# A nanobody against a DUF2294 domain

The target was a DUF2294 domain-containing protein from a Syntrophomonadaceae bacterium, and the binder was a 123-residue nanobody.

Target sequence: MRVKIEGEISRAMTKYYREMLGKGPEETKVYIIEDMVLVRFRGILTRKEQQLVRTQRGCELVKEMRQVLRDSNIDEEERIIMDCTGFQVISSHCDLSTKTGEMVLIFIMDQNVGRIFSGKSCGKEMVISRHPL

Starting nanobody: QVKLEESGGGSVQAGGSLRLSCAASGHIFSIIAMGWFRQVPGKEREGVARIIAEDDDTWYADSVRDRFTISQDNAKNTVYLQMNSLKLEDTAIYYCTLIYYESPDSDDVGKVWGQGTQVTVSS

The site on the target brought together its N-terminal residues, a helix and loop running from R79 to Q88, and a stretch from D110 to G123. It offered hydrophobic side chains, charged groups and exposed backbone. Residues are numbered sequentially along each chain, without an antibody numbering scheme.

All structures and changes in binding described here were computed predictions, not experimental observations. Each variant was made from, and compared with, the best design up to that point, called the working design.

## 1. R50I

The CDR2 change R50I was predicted to weaken binding. Binder R50 had rested against target F87 and formed a salt bridge with target D110, whereas the variant could not be placed reliably. Isoleucine has neither the reach nor the charge of arginine, which probably mattered here.

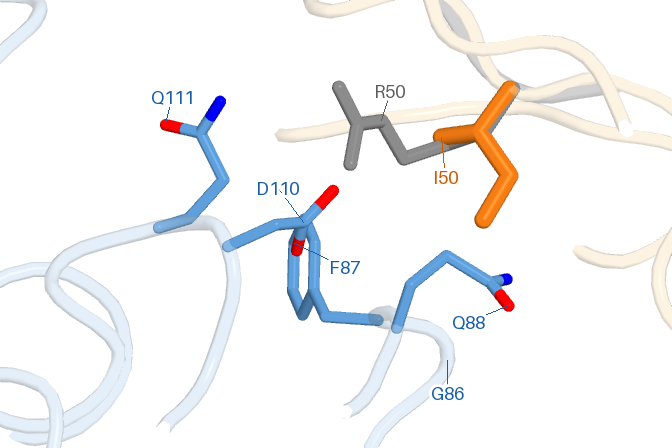
R50I laid onto the earlier pose near target F87 and D110, with the old side chain gray, the new one orange and target residues blue. In every panel, a dashed line is a polar contact in that particular model; only those that persist from model to model count as bonds in the text.

## 2. G110W

With G110W in CDR3, computed binding went up, and the variant became the working design. Glycine had only grazed target M1, while tryptophan lay against target R2, V3 and K4, probably supplying a broad surface that glycine lacked.

The pose also shifted. Binder R45 gained a salt bridge with target D83, and binder I99 moved from target F87 to I5. Binder Y101 left target M126 and hydrogen-bonded to the F117 backbone, while binder A33 lost contact with target F87.

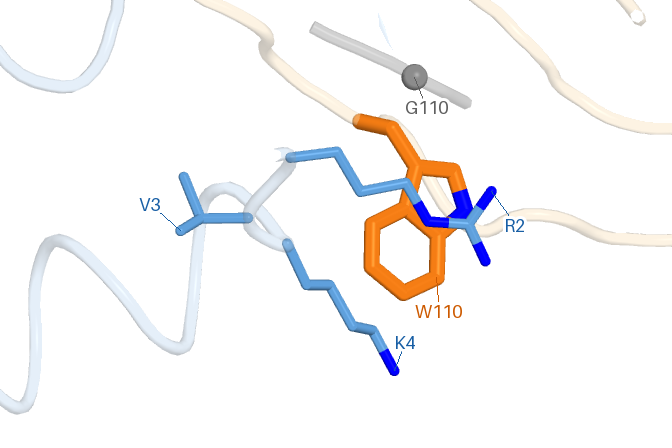
G110W beside target R2, V3 and K4.

## 3. V112R

The modelled interaction got weaker with V112R in CDR3. Valine had lain against target R2, but arginine met M1 instead, and the backbone hydrogen bond between binder V109 and target I5 disappeared. A positive charge near target R2 may have disturbed the alignment of the two chains.

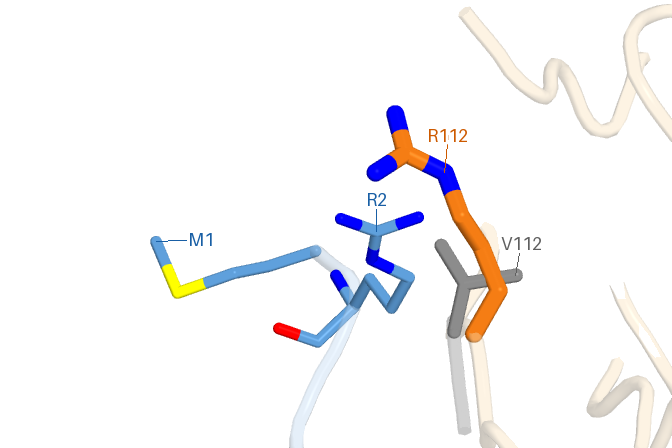
V112R beside target M1 and R2.

## 4. S30R

S30R in CDR1 left computed binding about the same and was not kept. Neither side chain held a lasting contact with the target, which fitted the neutral result. Elsewhere, binder Y100 gained a hydrogen bond to target R2 without evident benefit.

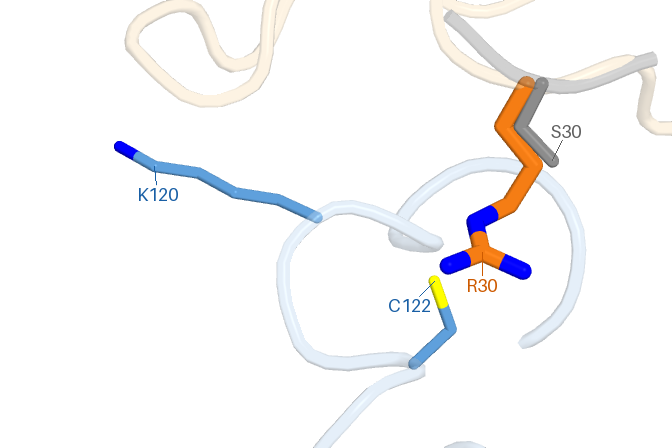
S30R with target K120 and C122.

## 5. D107T

The variant carrying D107T in CDR3 was predicted to bind far more weakly. It had no dependable pose, although the aspartate had only brushed target F117 and K120. Those contacts did not explain so large a loss, and a role in shaping the loop was one possibility.

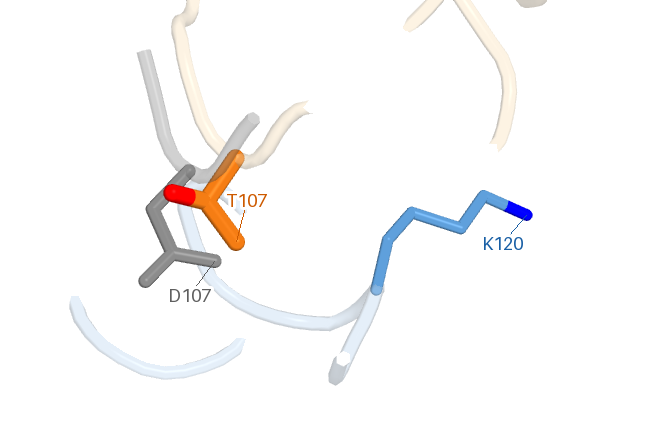
D107T laid onto the earlier pose near target K120.

## 6. V109P

V109P in CDR3 left the modelled interaction essentially unchanged and was set aside. Proline kept valine's contact with target F117 but lost both the packing and the backbone hydrogen bond with target I5. New hydrogen bonds, from binder Y100 to target R2 and from the backbone of binder D108 to target K4, may have compensated.

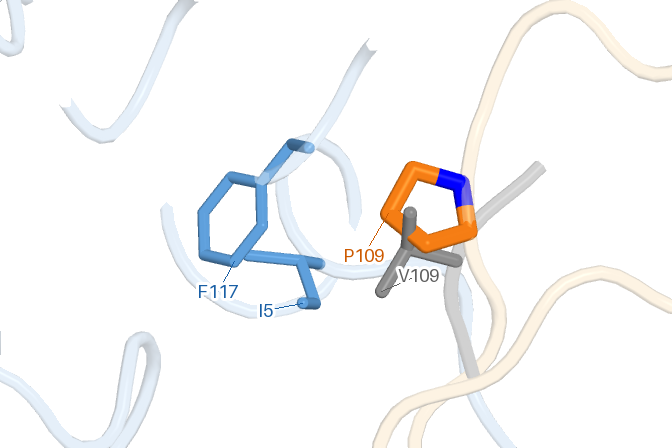
V109P beside target I5 and F117.

## 7. K111Y

With K111Y in CDR3, the modelled interface deteriorated sharply. Lysine had paired its backbone with target V3, touched V3 and C84, formed a salt bridge with E8 and hydrogen-bonded to the backbone of D83 and C84. The tyrosine variant could not be positioned with confidence. A rigid ring may have fitted poorly where a slender, flexible chain had reached the end of the target helix.

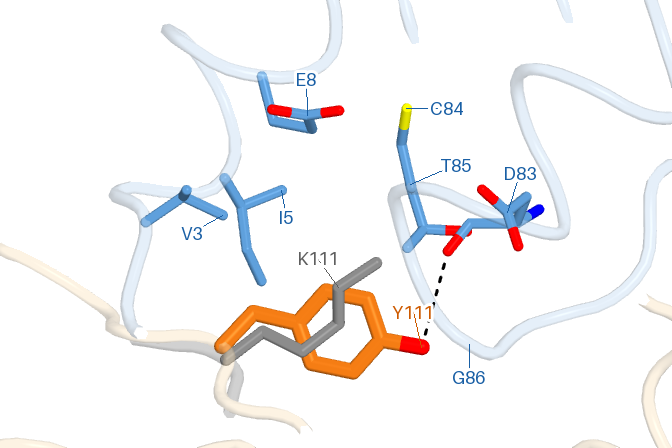
K111Y among target V3, I5, E8, D83 and C84.

## 8. S30R, V109P and K111M

Together, S30R, V109P and K111M were predicted to strengthen binding, and all three entered the working design. Binder M111 kept the backbone bond with target V3 and packed against I5, giving up lysine's salt bridge and its bonds to the helix end. Binder P109 retained valine's contacts with target I5 and F117, including the backbone bond, while binder R30 had no stable partner.

Elsewhere, binder F37 met target G86, and binder Y100 hydrogen-bonded to target R2. Binder D108 lost its salt bridge with target K4 and approached the like-charged E6. Since S30R and V109P had each been neutral alone, methionine's hydrophobic contact was a plausible contributor, but no variant isolated it.

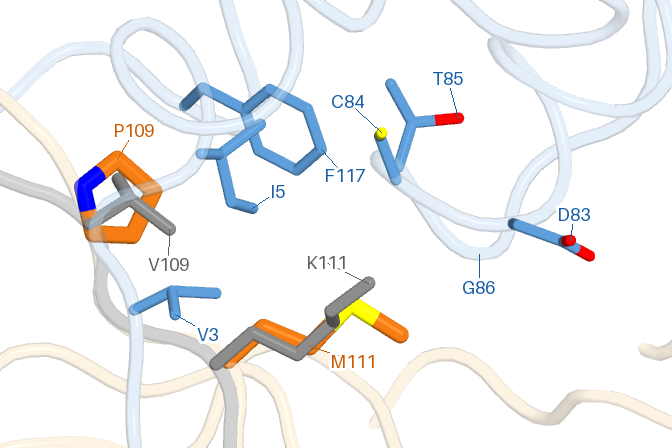
K111M and V109P among target V3, I5, C84 and F117.

## 9. D57E, S106H and P109A

Computed binding went down with D57E, S106H and P109A. Binder E57 preserved the hydrogen bond to target Q111, and binder H106 settled against target G119. Binder A109 still touched target F117 but lost its packing and backbone bond with I5, from which binder I99 also withdrew. A looser hold on I5 may have outweighed gains such as the restored salt bridge from binder D108 to target K4, though no single change could be blamed.

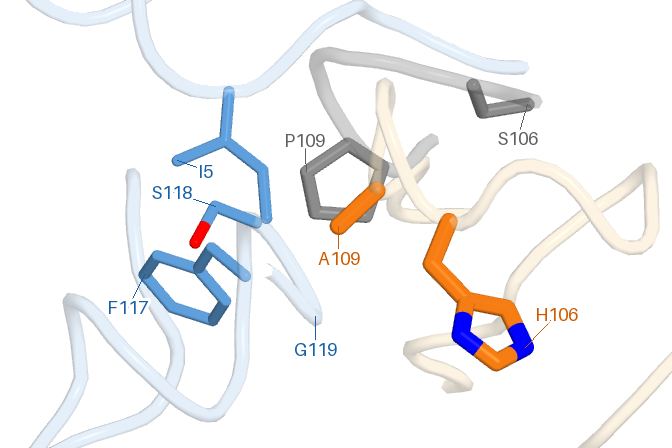
P109A and S106H with target I5, F117, S118 and G119.

## 10. R50K, D105Y and D107G

The combination of R50K, D105Y and D107G was predicted to weaken binding greatly. No reliable pose emerged. Lysine kept the charge of binder R50 but may not have reproduced its fit against target F87 and D110. Both aspartates had made only glancing contacts around target G119, although replacing binder D107 alone had already been costly. The three effects could not be separated.

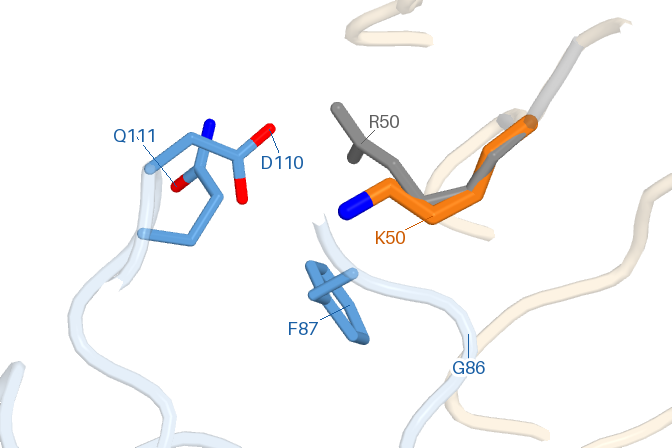
R50K laid onto the earlier pose near target F87, D110 and Q111.

## 11. I99L

The I99L variant, changed in CDR3, was predicted to bind more weakly. Leucine touched target I5 and F117 just as isoleucine had, but binder Y101 lost its packing against target S118. The direct contacts left the result unexplained, though moving the side-chain branch may have subtly altered how the loop sat.

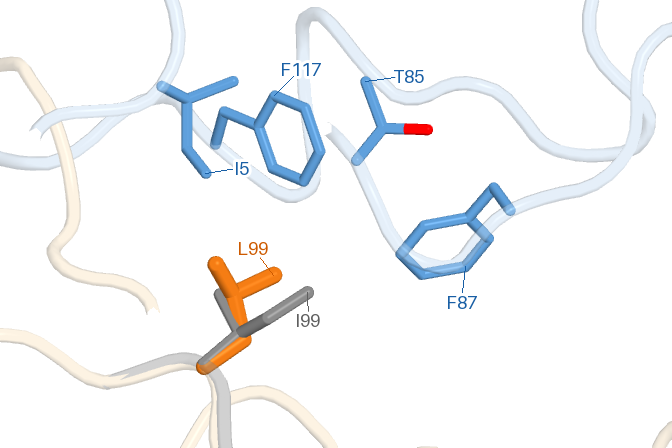
I99L among target I5, T85, F87 and F117.

## 12. W110T

The modelled interface deteriorated with W110T. Tryptophan had covered target R2, V3 and K4, whereas threonine reached only R2, and binder Y100 lost its hydrogen bond to that residue. Like the earlier comparison with glycine, this suggested that the target's N-terminal segment favored a broad side chain here.

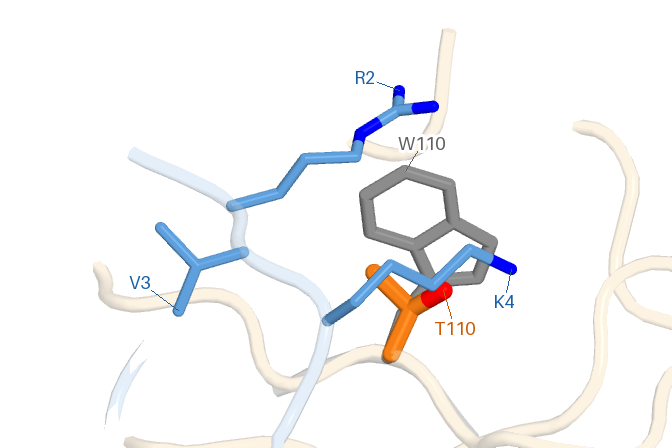
W110T beside target R2, V3 and K4.

## 13. S106R

Computed binding held roughly level with S106R in CDR3, so the working design kept serine. Serine had skimmed target G119 and K120, while arginine packed against G119 and hydrogen-bonded to its backbone. The cost of ordering and desolvating a long, charged side chain may have cancelled that gain.

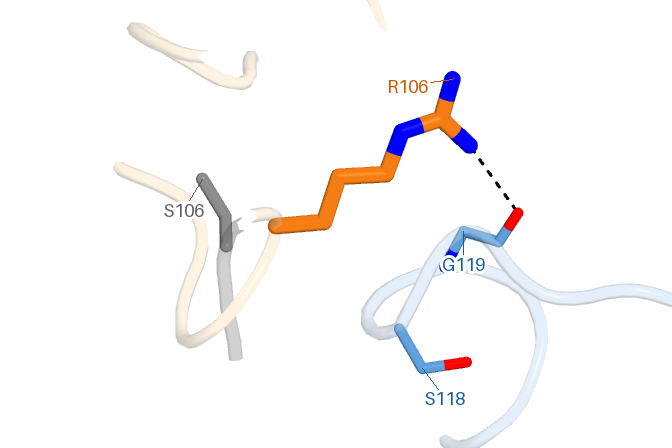
S106R beside target S118 and G119.

## 14. I99G, Y100F and P109K

With I99G, Y100F and P109K, the modelled interaction got much weaker. The variant had no trustworthy pose. Binder I99 and P109 had both packed against target I5 and F117, and the changes removed one side chain and made the other charged. Phenylalanine also lacked the hydroxyl that binder Y100 had probably used to bond with target R2. Any of these could have contributed.

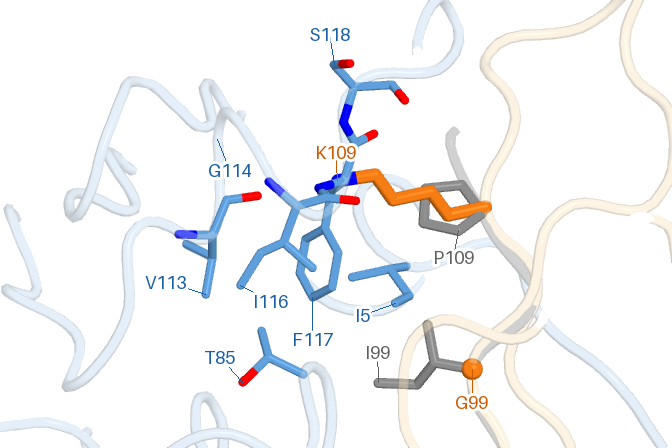
P109K and I99G laid onto the earlier pose near target I5, I116 and F117.

## 15. F29V, R50S and D108S

Computed binding went down steeply with F29V, R50S and D108S. The new contacts were uncertain because the variant could not be placed reliably. Binder F29 had lacked a steady partner, while binder D108 had touched target K4 and E6 and bonded to the E6 backbone. Losing binder R50's hold on target F87 and D110 was a likely factor, given R50I, but its share was unknown.

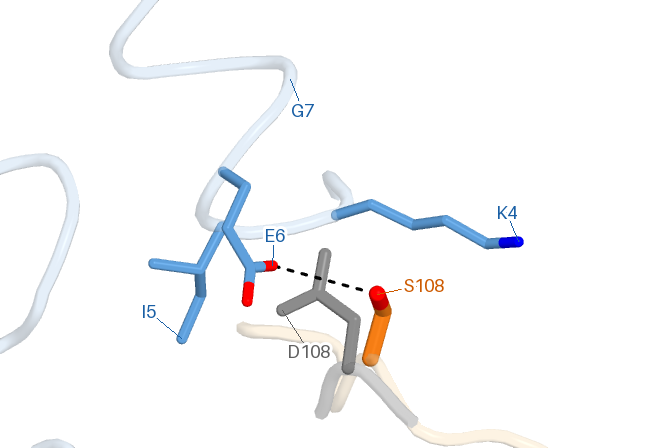
D108S beside target K4, I5, E6 and G7.

## 16. Y101H

The variant with Y101H in CDR3 was predicted to bind more tightly and became the working design. Histidine kept tyrosine's hydrogen bonds to the backbone of target F117, S118 and G119, and still packed against the latter two, though no longer against F117. Binder R30 gained a hydrogen bond to the backbone of target S118. The smaller polar ring may have suited this helix end better and left room for the arginine.

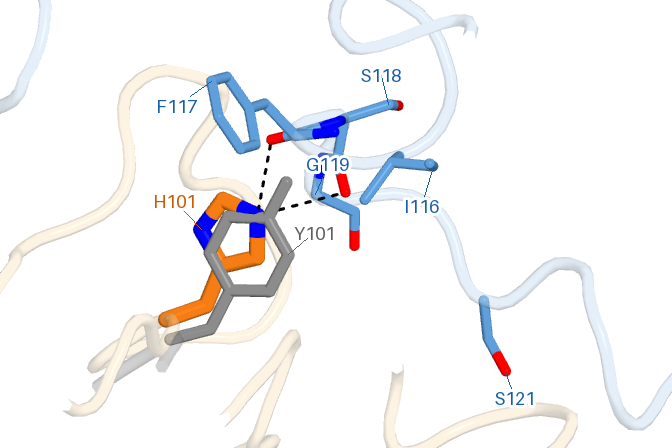
Y101H beside target F117, S118 and G119.

## 17. I32K, I52S and I99L

I32K, I52S and I99L together were predicted to weaken binding severely. No convincing pose remained. Binder I32 in CDR1 had contacted target I116 and F117, binder I52 in CDR2 had met target F87 and Q111, and binder I99 had touched target I5, F87 and F117. Charged and small polar replacements probably suited this largely hydrophobic surface poorly, although only I99L had been examined alone.

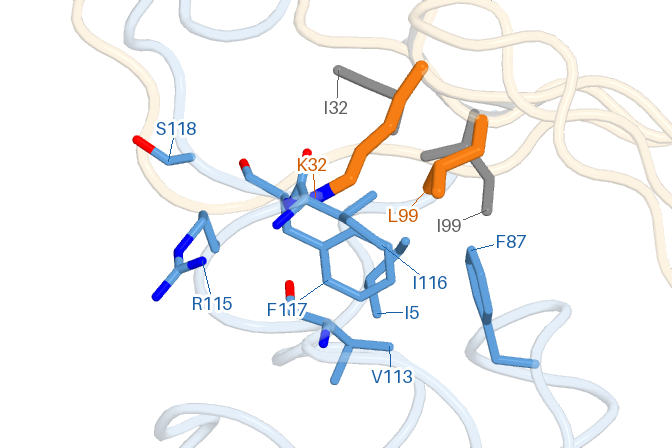
I99L and I32K laid onto the earlier pose near target I5, F87, I116 and F117.

## What the predictions favored

The best design overall was variant 16, which carried S30R, Y101H, V109P, G110W and K111M. It was predicted to bind far more tightly than the starting nanobody, and its interface was modelled with confidence.

Final nanobody: QVKLEESGGGSVQAGGSLRLSCAASGHIFRIIAMGWFRQVPGKEREGVARIIAEDDDTWYADSVRDRFTISQDNAKNTVYLQMNSLKLEDTAIYYCTLIYHESPDSDDPWMVWGQGTQVTVSS

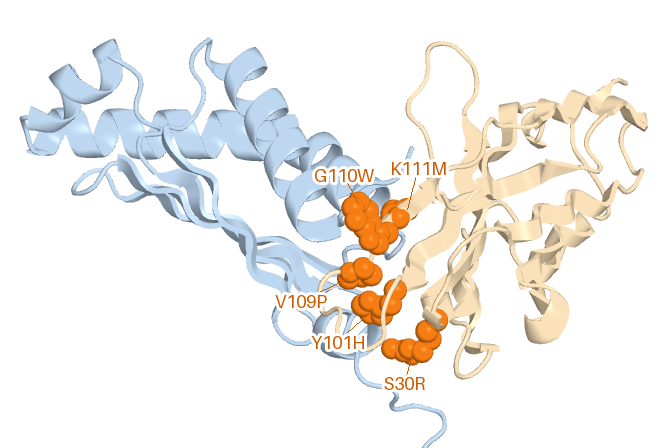
The final complex, with the target pale blue, the binder pale orange and side chains that differ from the start as orange spheres.

The predictions favored a CDR3 lying along the target's N-terminal segment, with backbone hydrogen bonds to target V3 and I5. On the binder, that meant a broad aromatic residue at 110, a flexible, unbranched one at 111 and valine rather than arginine at 112. Binder I32, I52, I99 and P109 covered the hydrophobic surface formed by target I5, F87, I116 and F117. Around it, arginine was preferred at binder position 50, facing target F87 and D110, and a compact hydrogen-bonding ring at binder position 101, facing the target backbone from F117 to G119.

The predictions argued against replacing binder R50 or D107, shrinking W110, putting tyrosine at 111, or exchanging I99 even for leucine. Polar or charged replacements over the hydrophobic surface also fared poorly, although they were tried only alongside other changes.